Recognition of a phage tail assembly protein by an antibody Fv

A surface made of strands, loops and helices poses a mixed chemical problem: a binder must cover aromatic and aliphatic side chains while accommodating the charges and backbone groups among them. Here the surface belongs to a phage tail assembly protein from Nostocales, and the binders are a ranked series of antibody Fv variants. Every structure and effect is computed, with no laboratory measurement behind it.

Target: MSYREFSFILPKGLIDSNDEIHRYGKMRSTTGKDEIIIQQDVQVQKFAEYGVLVTLSRVITELGHLSQITPKLLEQLFLVDLVYLQELYDQINQPITGGWLSEGEC

Starting design: VH: EVQLVESGAEVKKPGSSVKVSCKASGYTFSDAAIHWVRQAPGQGLEWMGGILPLFDITYYAQKFQGRVTITADESTSTAYMELSSLRSEDTAVYYCARALMDNPLGMDVWGQGTTVTVSS VL: QSALTQPASVSGSLGQSVTISCTGTSSDDKGLGIVSWYQQHPGKAPNLMIYESNRASGVSNRFSGSKSGNTASLTISGLQAEDEADYYCSSYDDNTGLVFGGGTKLTVL

Predicted complex (target, then binder):
């Protein structure tokens, strides 16, 4: 299965343990499987607010040169970067609410 | 329709400053970044910096750090670029360009360009 | 100086294909980051042609982009006289930031 990916550049960037800054990344759309896995996550069940980090860790497919994107890694994001990613996530997964034009031909 | 309309041409003396405006219309201003790109006569494109109006976050190319100030006014849907301590090599056409959040280097709409001439 | 290297000029005959290269100076494992291509006719603002591997709205399917390692390529097939223009790549890299290539003048013979 192939998902469309959307490129992004974090406003400030995630700083790793080597003081390298990671700003470029890619995000895919959420699937029904993602929603199920997020709802079953133990930390999410304990702390609903943690759901945003679990969600992002699943849909972010690339962030700089980081080998693995985990909720714990994403705890290190600057707040402005987290808000940016949430806005991108919402825009990517926003329902298409306009009606189709007559059979899409006009 | 999506448009970016820039302020008019400027003639400046060395050591002075220039402030170019970029008025956006046809879309929600905060949904996109505004980049500033210049082009000296006969030369290539040079990125100067940009702004994410939704977050009031600016970026500057290292070459221009300290000389360029980029701002935005949400209430007028206008971005500004101010370049200080002008030199003759700053003579160029200055473009503003829009990039949507989901494709931050896809500058899909450009202003018409503002010619800035720096001469003594 | 630009961190992206493009040939200064390329040429091709009507109806043929050309490829314009864009090579970064970084040799990391990820290669180039976001890559976009712009067309600029004399006296005009640039036009977005390609971002990553996607064509911008209204751009002919004769234009395609690809990226491998530290090199991105713009391929223009079925060359037409109107394709004669300057072409710029741009890329973002976490180490070098956002840059444009030096530009390539395409001449249609």

Binder residues carry the prefix VH or VL, and unprefixed residues belong to the target. Numbering is sequential along each chain. Each step is made on, and compared with, the working design, meaning the best variant so far.

1. VH Y59V, in CDR-H2, is predicted to weaken binding. The tyrosine rests against target P11 and R23, whereas the variant cannot be placed with confidence. A short, branched valine may be unable to reach that surface, and the tyrosine stays.

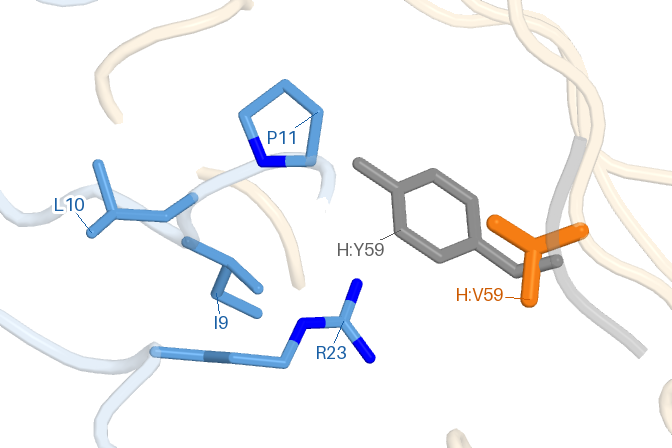
VH Y59V is shown with the old side chain in gray, the new one in orange, and target I9, L10, P11 and R23 in blue. Each close-up shows one of several predicted models, with close polar atoms joined by dashes; the text goes by what most predictions agree on, which may be fewer bonds.

2. VH Y59E+D102H+P104M is expected to reduce affinity greatly. Besides removing the same tyrosine, it alters two CDR-H3 residues: VH D102, which lies against F6, and VH P104, which covers the strand from S7 to I9. No reliable pose emerges, and the loss cannot be assigned to any one substitution.

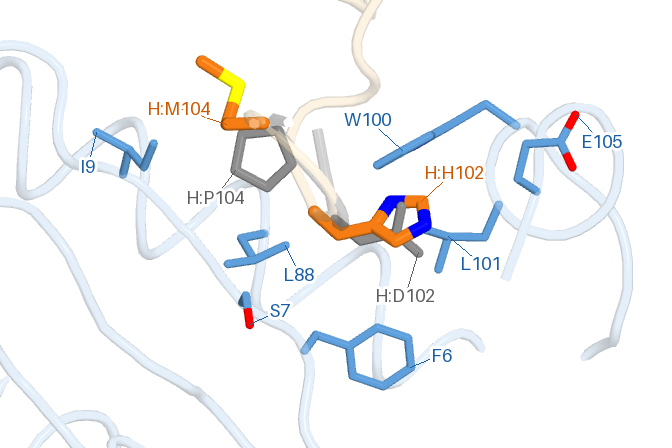
VH D102H+P104M appears with target F6, S7, I9 and W100.

3. Weaker binding is predicted for VH I57V + VL K30N+D94W. The original residues meet P11 and V80 from CDR-H2, H65 from CDR-L1, and H22 and R23 from CDR-L3. VL D94 also hydrogen bonds to the backbone of R23 and Y24. Tryptophan cannot accept such bonds as a carboxylate does, but with three changes and an uncertain pose, that is only a possible cause.

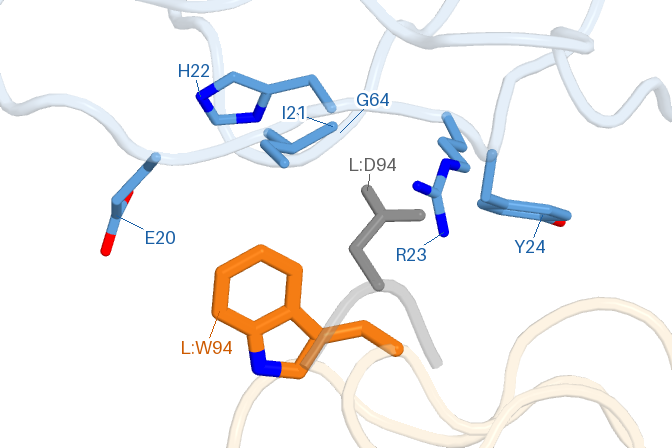
VL D94W is drawn beside target residues E20 to Y24.

4. VH Y59R leaves predicted affinity about the same and is not retained. Packing against P11 and R23 gives way to a positive charge near that of R23. Elsewhere VH M101 gains contact with L88 and VL D94 a backbone hydrogen bond to R23, while VL Y92 loses Y24. Gains and losses may cancel, so this position does not strictly need a ring.

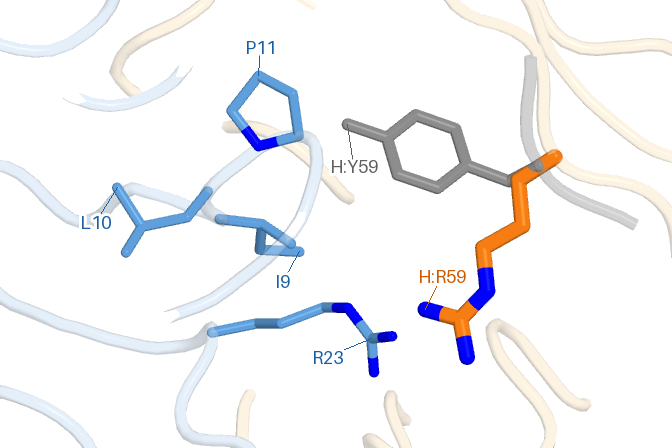
VH Y59R is shown with target I9, P11 and R23.

5. VL Y92R, in CDR-L3, is predicted to weaken binding sharply. The tyrosine lies against I9 and Y24 and hydrogen bonds to R23; the variant has no dependable pose. A flexible cation is probably a poor replacement for a ring on this largely nonpolar patch beside a target arginine. The starting design remains the working design.

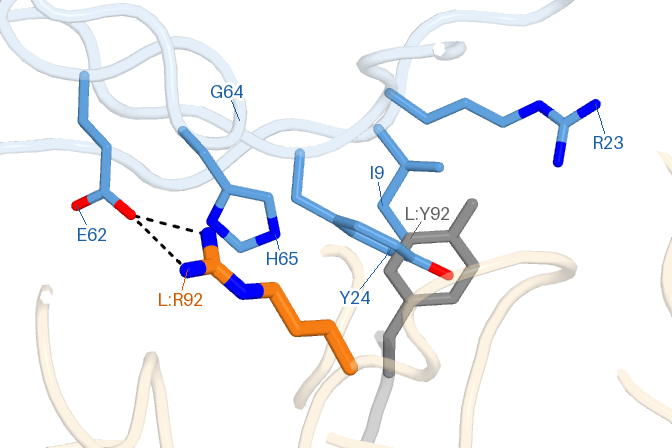
VL Y92R appears with target I9, R23 and Y24.

6. VL G33L, in CDR-L1, is expected to enhance affinity greatly. Glycine makes no steady contact, whereas leucine reaches the ring of Y24, plausibly burying more nonpolar surface. VH M101 also gains L88 and Q91, and VL K30 bonds to the G64 backbone, although VH L52 leaves P11. The substitution enters the working design.

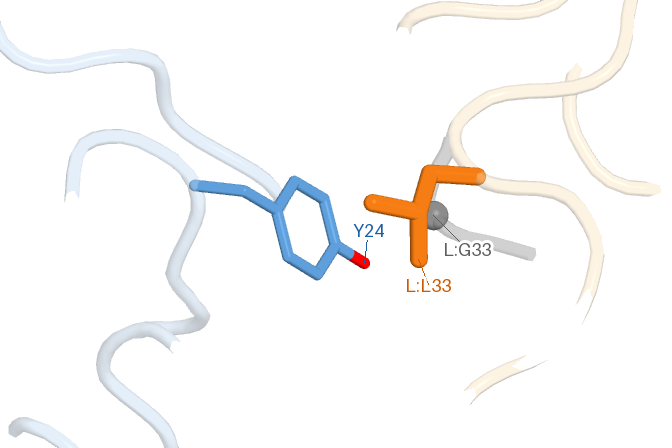
VL G33L is shown beside target Y24.

7. In CDR-H3, VH M101R is expected to reduce affinity. Methionine lies along a helix, touching Y84, E87, L88 and Q91, while arginine instead hydrogen bonds to the S102 backbone. The pose shifts, bringing VH Y59 onto I9 but breaking the salt bridge between VL K30 and E62. The new bonds seem not to repay the lost packing, and methionine stays.

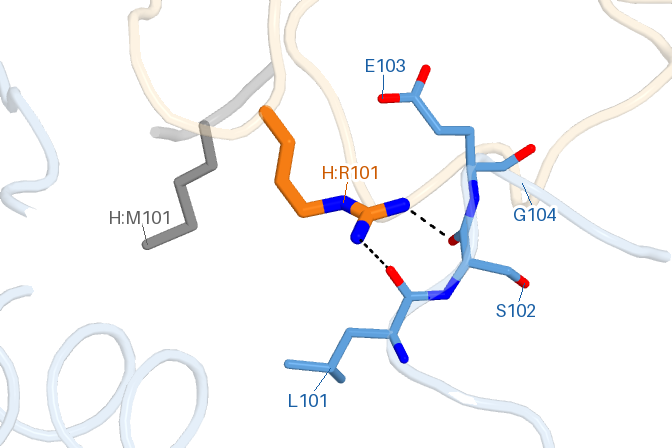
VH M101R is drawn with target L101, S102 and E103, the old binder laid onto the new pose.

8. VL Y92F is predicted to weaken binding and is set aside. Phenylalanine keeps I9 and Y24 and adds R23, while VL K30 loses its bond to the G64 backbone. The tyrosine shows no hydrogen bond to the target in the current working design, so the local contacts do not explain the preference for its hydroxyl.

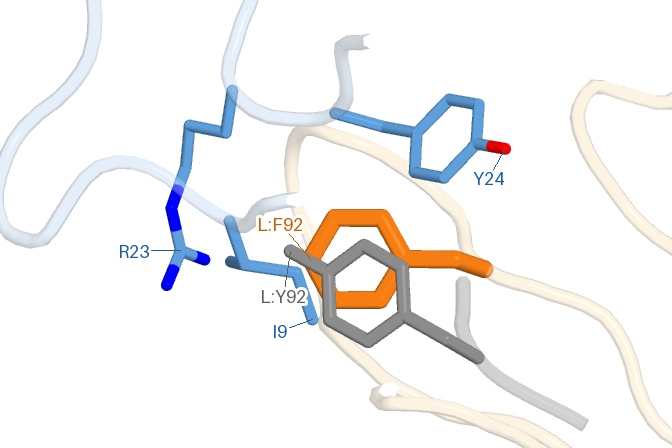
VL Y92F is shown with target I9, R23 and Y24.

9. With VL L33W, reduced affinity is expected. Tryptophan keeps the leucine's contact with Y24 and extends to G64 and H65. CDR-H3 gains contacts with L101 and S102, while VH M101 loses Q91. The bulky ring may disturb the overall fit, though the contacts give no clear reason. Leucine is kept.

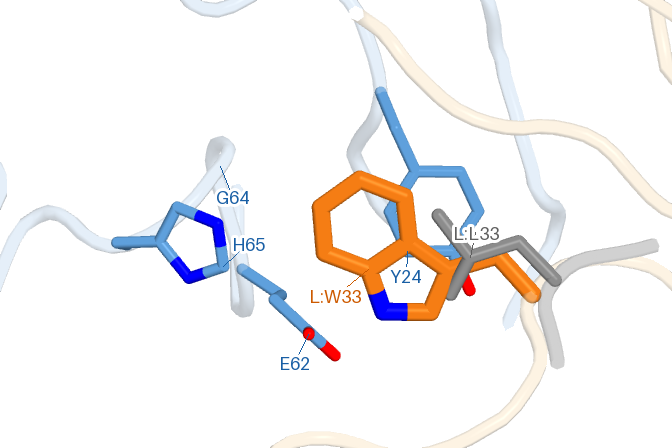
VL L33W appears with target Y24, G64 and H65.

10. VH P104I, in CDR-H3, is predicted to strengthen binding. In the working design proline touches S7 and F8; isoleucine also covers I9 and forms a backbone hydrogen bond to S7. Replacing proline frees a backbone NH, which probably helps the loop engage this strand. The pose shifts, with VH D31 reaching W100 and VH L52 reaching Y84, while CDR-H2 gives up contacts with E87, V83 and P11. The isoleucine is carried forward.

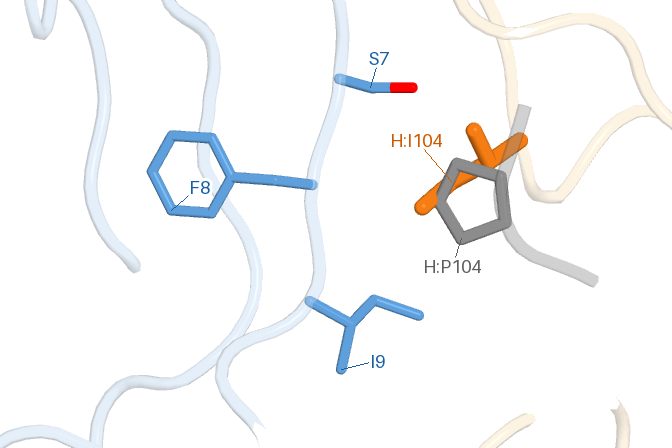
VH P104I is drawn with target S7, F8 and I9.

11. VL N95P, in CDR-L3, makes little difference to predicted binding. Asparagine only grazes I21, and proline has no steady partner. VL D94 loses its H22 contact and Y24 bond, and VL G31 its bond to H65, without evident cost. The position appears peripheral, and the working design is unchanged.

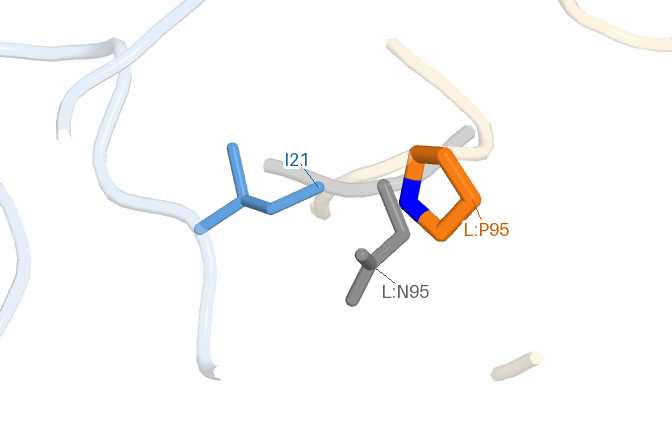
VL N95P is shown with target I21.

12. VH D102H, on its own, is expected to reduce affinity. The aspartate now forms a salt bridge with R4, hydrogen bonds to W100 and S102, and touches L101. Histidine merely rests against F6 and W100, in a shifted pose that takes VH D31 off W100 and near the like charge of E87. Loss of the polar network is the likely cost, and aspartate stays.

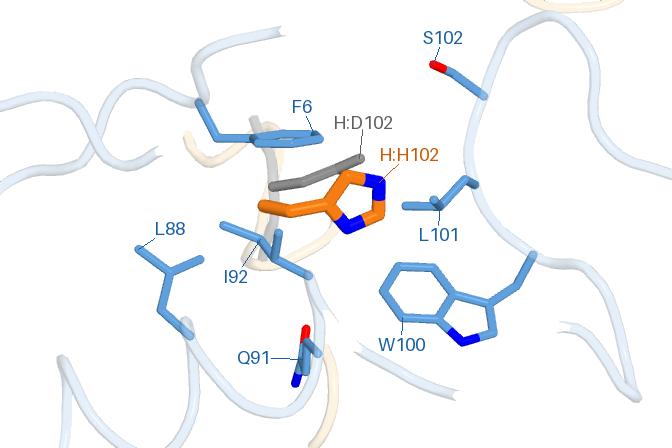
VH D102H appears with target F6, W100, L101 and S102, the old binder laid onto the new pose.

13. For VL G31Y, in CDR-L1, predicted affinity is essentially unchanged. The backbone hydrogen bond to H65 persists, the new ring leans on that histidine, and VH F55 gains W100. The added contact brings no evident benefit, and the substitution is not adopted.

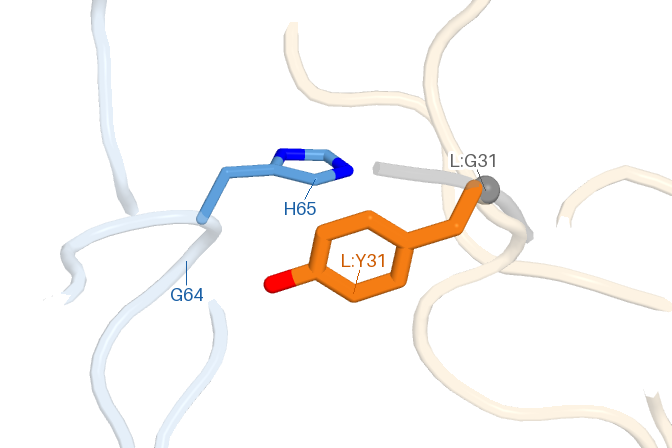
VL G31Y is drawn beside target G64 and H65.

14. VH D102E is expected to leave affinity much as it is. Glutamate keeps the R4 salt bridge and touches F6, but gives up the contacts with W100, L101 and S102. Set beside the histidine variant, this suggests that negative charge matters more than those particular contacts. The working design keeps aspartate.

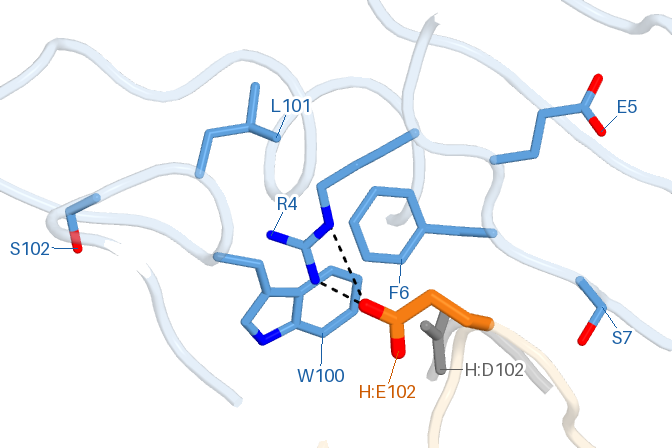
VH D102E is shown with target R4, F6, W100 and S102.

15. VH Y59L+D102E + VL D94N is predicted to weaken binding and is dropped. Leucine still touches I9 but lacks the tyrosine's bond to its backbone. Asparagine bonds to the backbone of I21 and R23 instead of R23 and Y24, and loses packing against H22 and R23. Glutamate keeps the R4 bridge and is tolerated alone, so suspicion falls on the other two substitutions or on the combination.

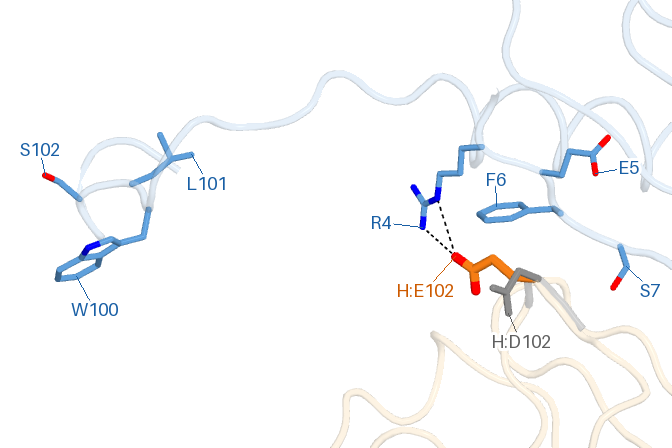
VH D102E appears with target R4, F6, S7 and W100.

16. VH N103D + VL L33G+I34G is expected to enhance affinity. In CDR-H3, the old and new residues alike only brush S7. In CDR-L1, leucine by now lies against G64 and H65 and isoleucine against Y24, whereas the glycines scarcely reach Y24. VH D102 gains packing with R4 and a backbone bond to S7 as VH M101 loses one, and VH F55 gains W100 as VH D31 loses its bond there. A trimmed CDR-L1 may let VH settle better, but no single substitution can be credited. All three are kept.

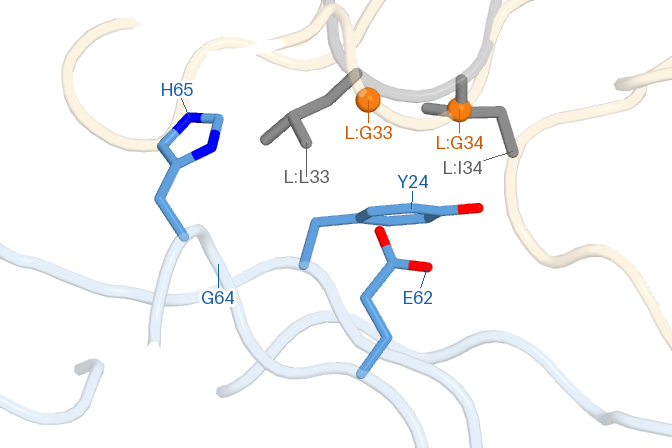
VL L33G+I34G is drawn with target Y24, E62, G64 and H65.

The best design overall is VH N103D+P104I + VL I34G, with VL position 33 back at glycine. It is predicted to bind far more strongly than the starting design, through a confidently modelled interface.

Final design: VH: EVQLVESGAEVKKPGSSVKVSCKASGYTFSDAAIHWVRQAPGQGLEWMGGILPLFDITYYAQKFQGRVTITADESTSTAYMELSSLRSEDTAVYYCARALMDDILGMDVWGQGTTVTVSS VL: QSALTQPASVSGSLGQSVTISCTGTSSDDKGLGGVSWYQQHPGKAPNLMIYESNRASGVSNRFSGSKSGNTASLTISGLQAEDEADYYCSSYDDNTGLVFGGGTKLTVL

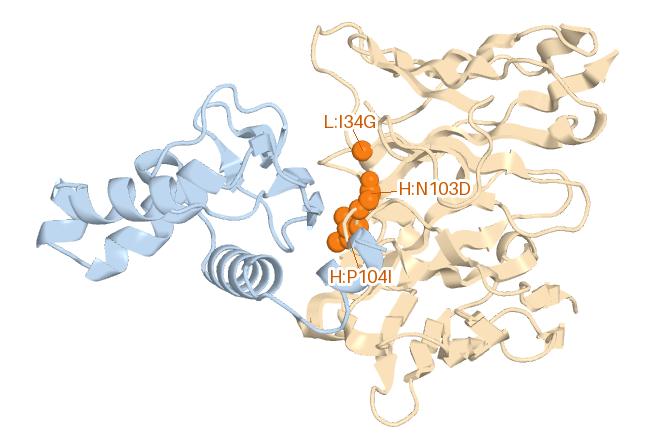
The final complex shows the target in pale blue and the binder in pale orange, with side chains that differ from the start as orange spheres.

The predictions favor a CDR-H3 that lies along the target strand from F6 to I9, with an acid at VH 102 to meet R4 and isoleucine rather than proline at VH 104. They favor methionine over arginine at VH 101, and tyrosine at VL 92 against I9 and Y24. VH Y59 and VL D94 bond to target backbone, although arginine is tolerated at the first in the starting design and the second is never changed alone. The final model also sets VH F55 across the helix from Y84 to Q91 and pairs VH R98 with E103, VL K30 with E20 and VL E52 with K26, contacts that no step isolates.

The preferred size in CDR-L1 appears to depend on context: leucine at VL 33 is favored in the starting design, yet glycines at VL 33 and 34 do well alongside the altered CDR-H3. The predictions disfavor valine at VH 59, histidine at VH 102, tryptophan at VL 33, and phenylalanine or especially arginine at VL 92.